Side-chain changes in an antibody Fv against ribosomal protein bS16

The target is small ribosomal subunit protein bS16 from Planctomycetota: MAVKIRMTRMGRRHRPFFRINAVESKTSRDGRILEKLGHYDPIEKNAEKQLVLNLERIKFWMGQGAVPSETVAEILVRQGVECPQLAAKQARRDRARKTARKLGKPFTKAEKEAAAKAAEAAKAGEASA

The starting binder is this antibody Fv: VH: QITLKESGPTLVKPTQTLTLTCTFSGFLPGGLVETDSWIRQPPGKALEWLALIRFLGFSHNNPSLKSRLTVTKDTSKNQVVLTMTNMDPVDTATYYCARGETDSPPEYWGQGTLVTVSS VL: DIQMTQSPSSLSTSVGDRVTITCRASQGIDDKLAWYQQKPGKAPKLLIYEASTLQSGVASRFSGSGSGTDFTFTISSLQPEDVATYFCQQYDNGIWTFGQGTKLEIK

This is the structural model for those sequences.
């Protein structure tokens, strides 16, 4: 049995609301929900209610070998939660980032933001021409 | 069911910046969250991955393209935008947008748009 | 980056034959490999992901196997509609790479 921790869209169209679940799954695309682990409500203005994580249960499941999706892992890292299952993937990504920097490609948040601002300026220049 | 629609110019001049928009209709079945991507294919040649962007905005670009790529996502419009700077005739290709589950390869592809880079 | 080497680059065979295409990764990618079919003028169609998992709605004559660096795609009995170019793709670690493709034709 493979257990994953995934974010799932809930509720109705055009009202974004997301739940974080432990799921039993052979693949990344199917699975039976085992436990609710939190939610993300992008419309919620109160930061304490917008992203709610049951970190105790999340850590329990990861300790049992559950693998978070890359989206959930990125959330956990932002929250200061260590994610041992990502260590090897992060090492491979660090090598790719070092290669991208040698080739002059944006990779960090700041580099991506600078590239996005340059693209927006170029788009505005094209529209005014 | 998800549909994807690429929009943007089909002819650009060398050195110009290409901006392509992918508009999605619908969401993945089962409430799955997505990773969106851009892939191009020069005529008669292999597919080349350009970039991906995850649901929450983390993105990864092909390291070989020298910081020329920016991908952004507007979840309220269900759109993803690719910007590619300093276009060259070798960048002539069909550009596809695609969507899949966040840890999966893309299942849904647009029909593609041919972008020709010439004087 | 992870290079994907696909072979053969082209293949001509008869309806009903068994077709085998291989893909080799320059580094271990576990089971993070996909196979696509692309017909002229069309977008690629995902056939197989996680090396061996058949995509929903894909005919059972298609199969995949392998892990680590060596992967195999098989058509058990070639049909006329299977004439296409086939690509492998690795999707490990957020940097994707496609193989160069295998053009499949019927004799």
């Amino acid at each position: 049995m493979a257990v994953k921790i995934r974010m799932t869209r809930m509720g109705r169209r055009h009202r974004p609301f997301f739940r974080i679940n432990a799921v039993e799954s052979k693949t990344s695309r199917d699975g039976r929900i085992l436990e609710k682990l939190g939610h993300y409500d992008p419309i919620e203005k109160n930061a304490e209610k917008q992203l709610v994580l049951n970190l105790e249960r999340i850590k329990f499941w990861m300790g049992q070998g559950a693998v978070p999706s890359e989206t959930v892992a990125e959330i956990l890292v932002r929250q200061g939660v260590e994610c041992p299952q990502l260590a090897a993937k992060q090492a491979r990504r660090d090598r790719a980032r070092k290669t991208a920097r040698k080739l002059g490609k944006p990779f960090t948040k700041a580099e991506k933001e600078a590239a996005a601002k340059a693209a927006e300026a170029a788009k505005a220049g094209e529209a005014s021409a | 069911q998800i549909t994807l629609k690429e929009s943007g110019p089909t002819l650009v001049k060398p050195t110009q910046t290409l901006t392509l928009t992918c508009t999605f209709s619908g969401f993945l079945p089962g409430g799955l969250v997505e990773t969106d991507s851009w892939i191009r294919q020069p005529p008669g040649k292999a597919l080349e991955w350009l970039a991906l962007i995850r649901f929450l905005g983390f993105s990864h670009n092909n390291p070989s393209l020298k910081s020329r790529l920016t991908v952004t996502k507007d979840t309220s419009k269900n759109q993803v935008v690719l910007t590619m700077t300093n276009m060259d005739p070798v960048d002539t290709a069909t550009y596809y947008c695609a969507r899949g589950e966040t840890d999966s390869p893309p299942e849904y592809w647009g029909q593609g748009t041919l972008v020709t880079v010439s004087s | 980056d992870i290079q994907m080497t696909q072979s053969p680059s082209s293949l001509s065979t008869s309806v009903g034959d068994r077709v085998t295409i291989t893909c080799r990764a320059s580094q271990g990618i576990d089971d993070k490999l996909a196979w696509y079919q692309q017909k002229p003028g069309k977008a690629p169609k995902l056939l197989i992901y996680e090396a061996s998992t058949l995509q929903s709605g894909v005919a059972s004559r298609f199969s995949g196997s392998g892990s680590g660096t060596d992967f195999t795609f098989t058509i058990s009995s070639l049909q006329p509609e299977d004439v296409a170019t086939y690509f492998c793709q690795q999707y490990d670690n957020g940097i994707w790479t496609f193989g160069q493709g295998t053009k499949l034709e019927i004799k």

Every structure and outcome described here is a computed prediction, and none has been measured.

Round 1 makes the change L:E50→N in CDR-L2, which would probably leave binding unaffected. (H: and L: mark the binder's heavy and light chains, target residues have no prefix, and each chain is numbered sequentially.) The glutamate only grazes K4 and S28, and the asparagine makes no lasting contact, so there seems to be little to lose with the charge. The starting design remains the baseline, the best design so far, on which each change is made.

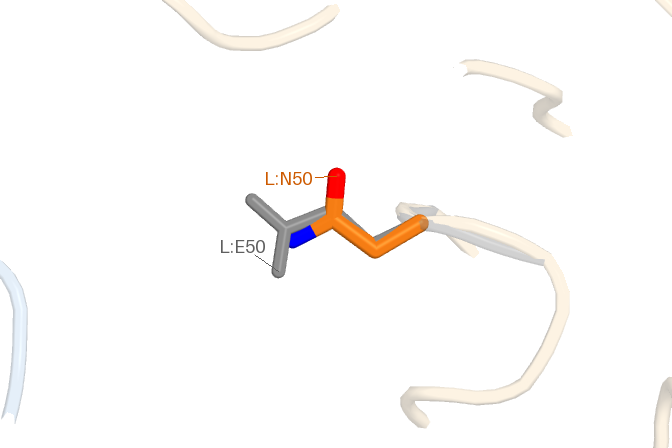
L:E50→N, with the old binder laid onto the new pose; close-ups show the old side chain gray, the new one orange and target residues blue, though none is near enough to appear here. Dashes in these pictures mark polar contacts in a single prediction; only those that persist from model to model count as bonds in the text.

Round 2 tries H:D103→Q in CDR-H3, and the predicted outcome is looser binding than the baseline. The aspartate rests against S69 and hydrogen-bonds to the backbone of E70, despite lying near that residue's own negative charge. Glutamine removes the like-charge pairing but is also longer, and the variant cannot be placed reliably on the target. Either length or lost charge could be responsible.

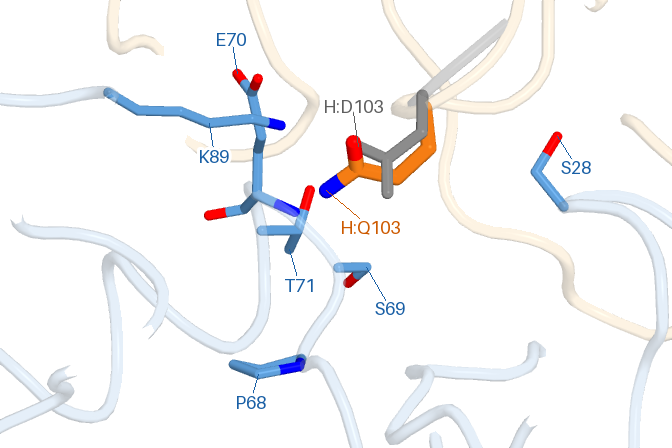
H:D103→Q laid onto the baseline pose, with target residues S28, P68, S69, E70, T71 and K89.

In round 3 the variant is H:T102→R, also in CDR-H3, and predicted affinity decreases relative to the baseline. The threonine hydrogen-bonds to T71, whereas with arginine no dependable binding arrangement emerges. A long, positive side chain is plausibly a poor match for a site that holds a small polar one.

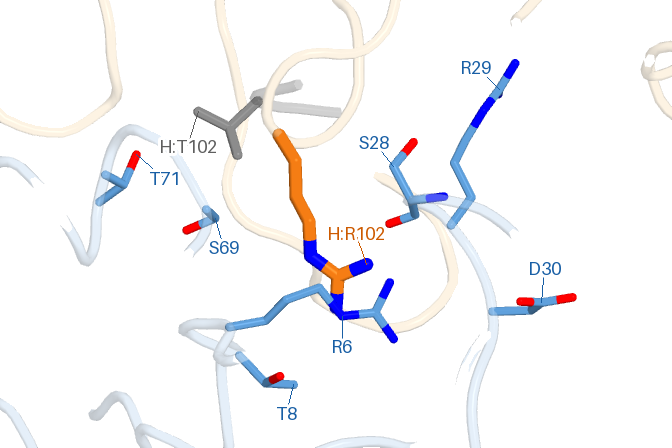
H:T102→R laid onto the baseline pose, with target residues including R6, R29, S69 and T71.

Round 4 flags H:D103→N as likely to bind more loosely than the baseline. Asparagine is nearly the same size and shape as aspartate, yet the modelled complex becomes too uncertain to show whether the contacts with S69 and E70 survive. Length alone therefore cannot explain both amide results, which points to the carboxylate itself.

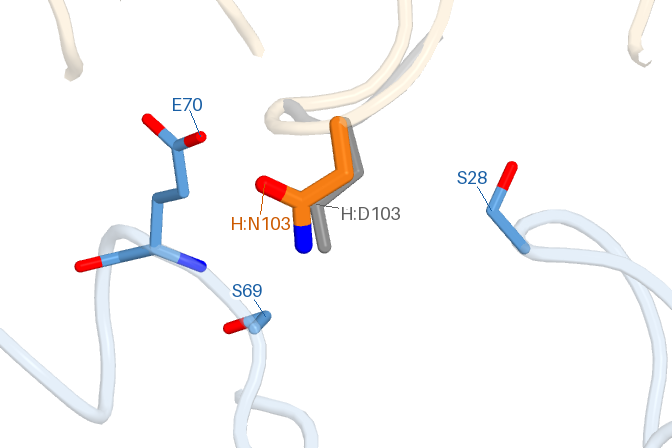
H:D103→N laid onto the baseline pose, beside target residues S28, S69 and E70.

With H:E107→D, the CDR-H3 change of round 5, binding would probably stay about the same. Both acids form a salt bridge with R29, although the binder shifts on the target when the side chain is shortened. The pairing apparently tolerates either length, and the baseline keeps its glutamate.

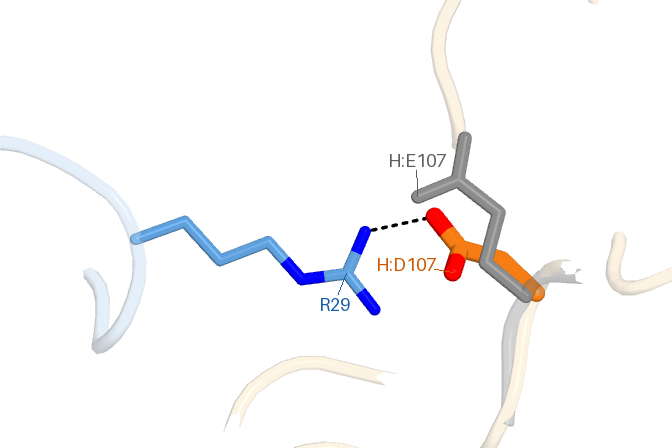
H:E107→D and target residue R29, with the old binder laid onto the new pose.

Round 6 tries H:F58→K in CDR-H2, and the expected outcome is a looser binder than the baseline. The phenylalanine ring lies against E74 and R78, one turn apart on a target helix. The lysine variant has no well-defined position on the target. Lysine could in principle pair with E74, but it gives up the flat ring and brings positive charge toward R78, either of which may be costly.

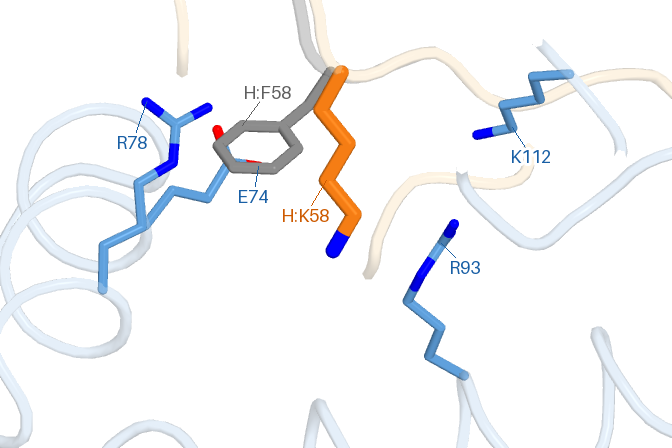
H:F58→K laid onto the baseline pose, with target residues E74, R78, R93 and K112.

In round 7 the variant is H:D103→H, and computed affinity falls below the baseline. The aspartate's fit against S69 and the E70 backbone gives way to an uncertain complex. Histidine, glutamine and asparagine can all form hydrogen bonds, but none carries a negative charge. Since E70 lies where a loop enters a helix, a reasonable inference is that aspartate suits the exposed backbone NH groups typical of a helix's first turn.

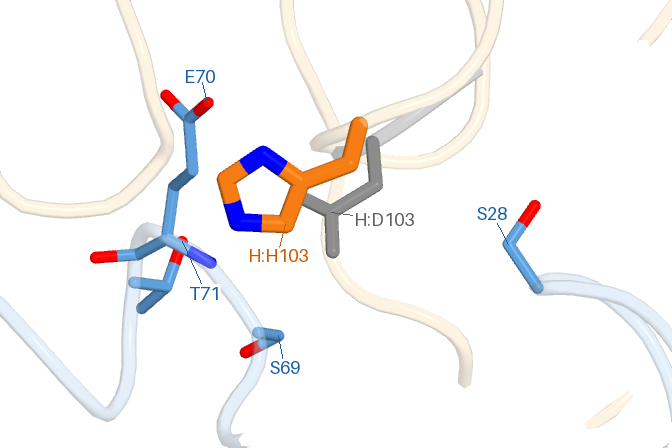
H:D103→H laid onto the baseline pose, with target residues S28, S69, E70 and T71.

Round 8 marks H:H60→L, in CDR-H2, as likely to weaken binding. The histidine has no persistent contact with the target in the baseline, yet the leucine variant cannot be positioned with confidence. The contacts do not explain this result, and the histidine stays.

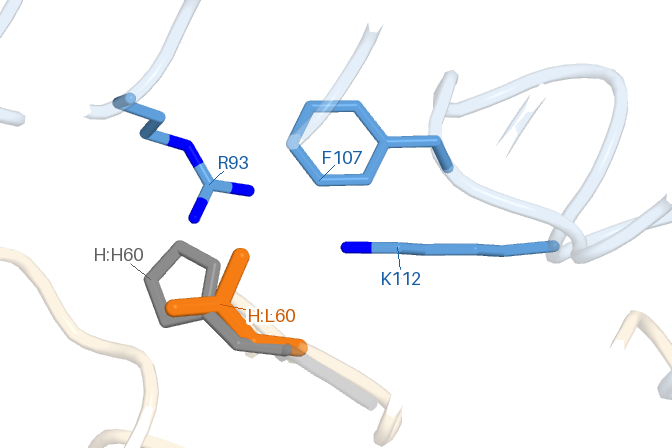
H:H60→L laid onto the baseline pose, with target residues R93, F107 and K112.

If H:F58→P is made, as in round 9, binding is expected to suffer. The ring that covers E74 and R78 is gone, and how the variant sits on the target is unclear. Proline also restricts the backbone and may distort CDR-H2, but what it shares with lysine is the loss of a broad aromatic surface.

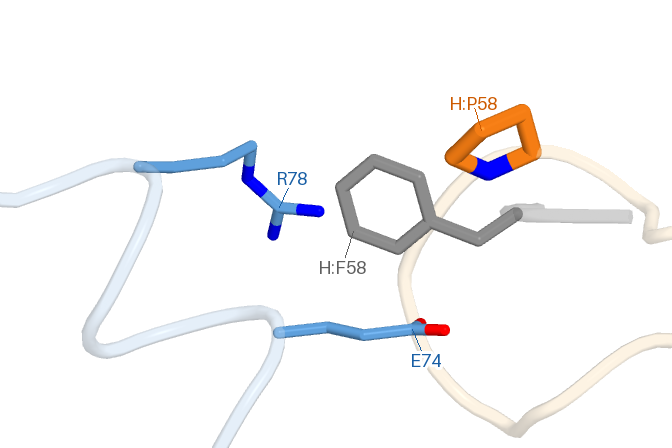
H:F58→P with target residues E74 and R78.

Round 10 tries L:Q55→W in CDR-L2, and predicted binding is on par with the baseline. The glutamine just brushes R29, while the tryptophan lies against it. Aromatic rings often pair well with arginine, but the added contact brings no evident benefit here, and the change is not kept.

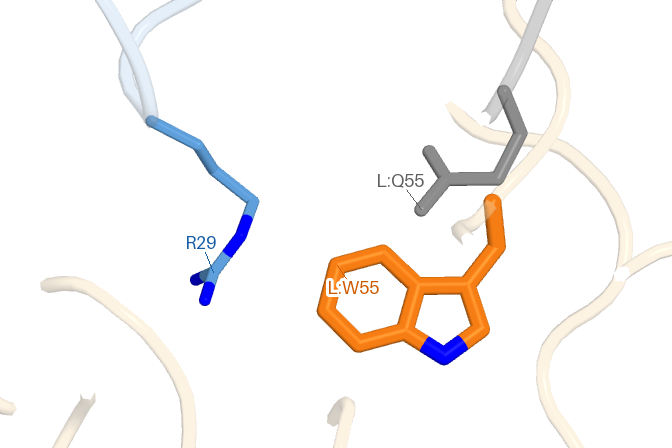
L:Q55→W with target residue R29.

In round 11 the variant is L:G94→N, in CDR-L3, and predicted affinity increases relative to the baseline. The glycine has no regular partner on the target, and the asparagine makes only glancing contact with E70 and E74. Nearby, however, L:D92 gains a backbone hydrogen bond with K89. Replacing a flexible glycine may settle the loop in a useful shape, so the benefit could be largely indirect. The change joins the baseline.

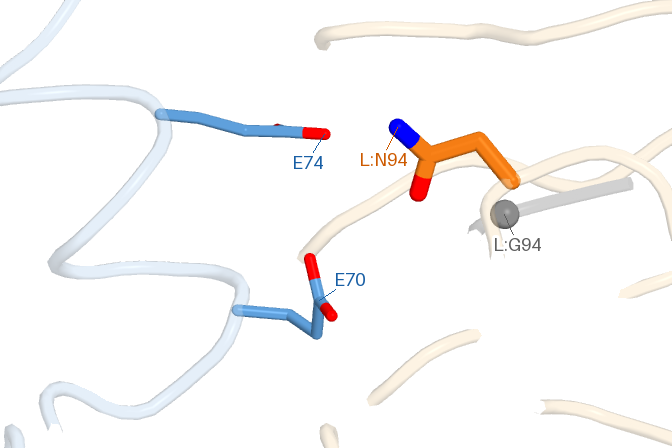
L:G94→N and target residues E70 and E74, with the old binder laid onto the new pose.

Round 12 flags H:T102→D as likely to bind far more tightly than the baseline. Where the threonine hydrogen-bonds to T71, the aspartate bonds to S69 and to both the side chain and backbone of T71, and nestles against that residue. A short carboxylate seems well matched to the hydroxyl and backbone groups at the start of this helix, a reading that also fits the poorer result with arginine. Elsewhere H:R54 loses its salt bridge with E74, yet the net gain is large, and the change is carried forward.

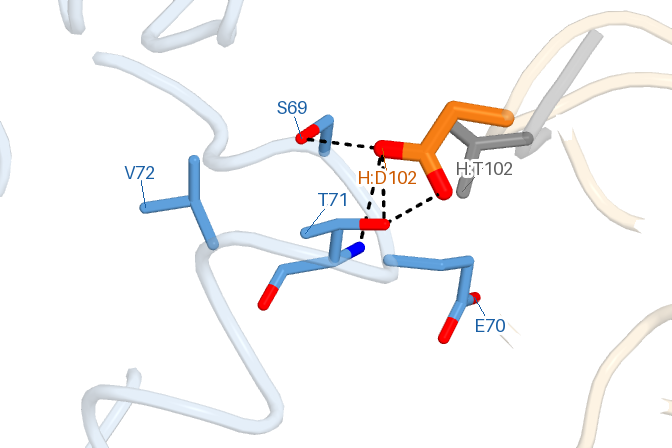
H:T102→D with target residues S69, E70, T71 and V72.

With H:F58→Y in round 13, binding would probably be much the same as in the new baseline. Tyrosine preserves the packing against E74 and R78 and adds a hydrogen bond to R78. Set beside lysine and proline, this suggests that the ring does the useful work and the hydroxyl adds little, perhaps because it must give up bonds to water. Phenylalanine is retained.

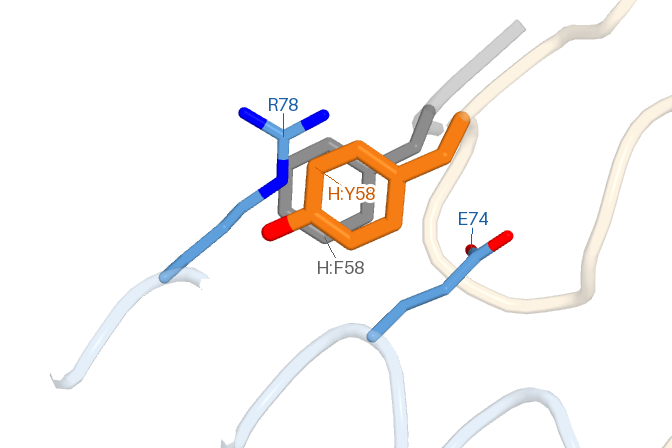
H:F58→Y with target residues E74 and R78.

Round 14 tries H:F55→I in CDR-H2, and the predicted outcome is tighter binding than the baseline. The phenylalanine touches M7, F18 and Y40, while the isoleucine keeps only F18 and Y40. Around it, H:V33 gains contact with T8, and H:R54 meets T71 and recovers its salt bridge with E74, although H:L56 loses contact with T71. The smaller, still hydrophobic side chain may let its neighbours seat better. The change is kept.

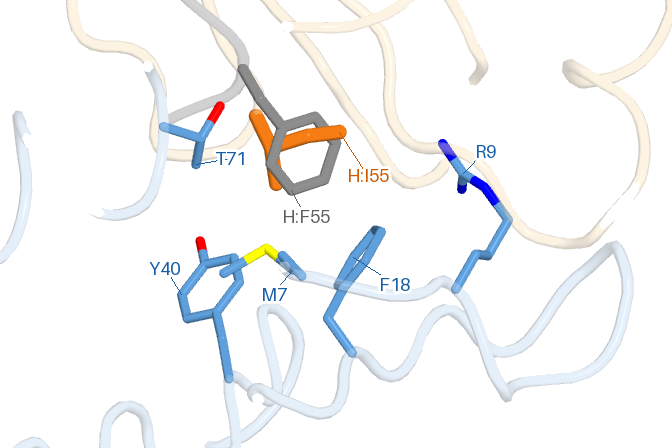
H:F55→I with target residues M7, R9, F18, Y40 and T71.

The best design overall combines L:G94→N, H:T102→D and H:F55→I. It ranks far above the start in the predictions, and its interface is modelled with moderate confidence. Its sequence is: VH: QITLKESGPTLVKPTQTLTLTCTFSGFLPGGLVETDSWIRQPPGKALEWLALIRILGFSHNNPSLKSRLTVTKDTSKNQVVLTMTNMDPVDTATYYCARGEDDSPPEYWGQGTLVTVSS VL: DIQMTQSPSSLSTSVGDRVTITCRASQGIDDKLAWYQQKPGKAPKLLIYEASTLQSGVASRFSGSGSGTDFTFTISSLQPEDVATYFCQQYDNNIWTFGQGTKLEIK

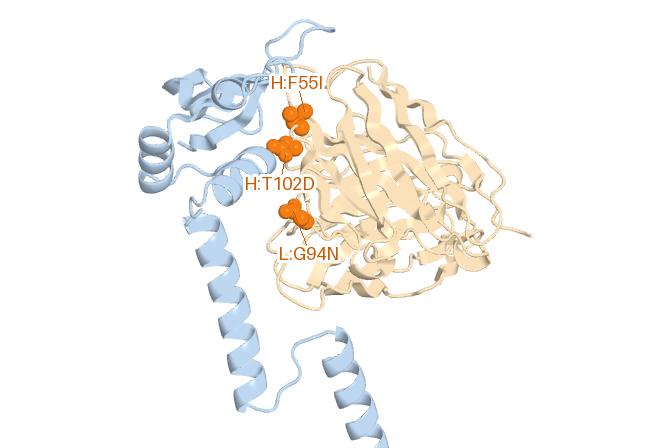
The whole final complex, with the target pale blue, the binder pale orange and the side chains that differ from the start as orange spheres.

Against this target, the predictions favor above all short, acidic side chains where S69, E70 and T71 lead into a helix. Aspartate suits both H:102 and H:103, even with the negative charge of E70 close by. The patch formed by M7, F18, Y40 and I75 takes the aliphatic side chains of H:V33, H:I55 and H:L56, with isoleucine preferred to phenylalanine at H:55. Along the helix, E74 and R78 are best met by an aromatic ring at H:58, and asparagine is favored over glycine at L:94.

Polar contacts complete the modelled interface. H:R54 forms a salt bridge with E74, H:E34 with R9 and L:D92 with K89, though none of these binder positions is varied here. H:H60 hydrogen-bonds to E74 in the final design. The predictions argue against amides or histidine at H:103, arginine at H:102, lysine or proline at H:58, and leucine at H:60. They are indifferent to the changes tried at L:50, L:55 and H:107, so the priorities are the paired aspartates, the aromatic ring on the helix and a well-fitted hydrophobic patch.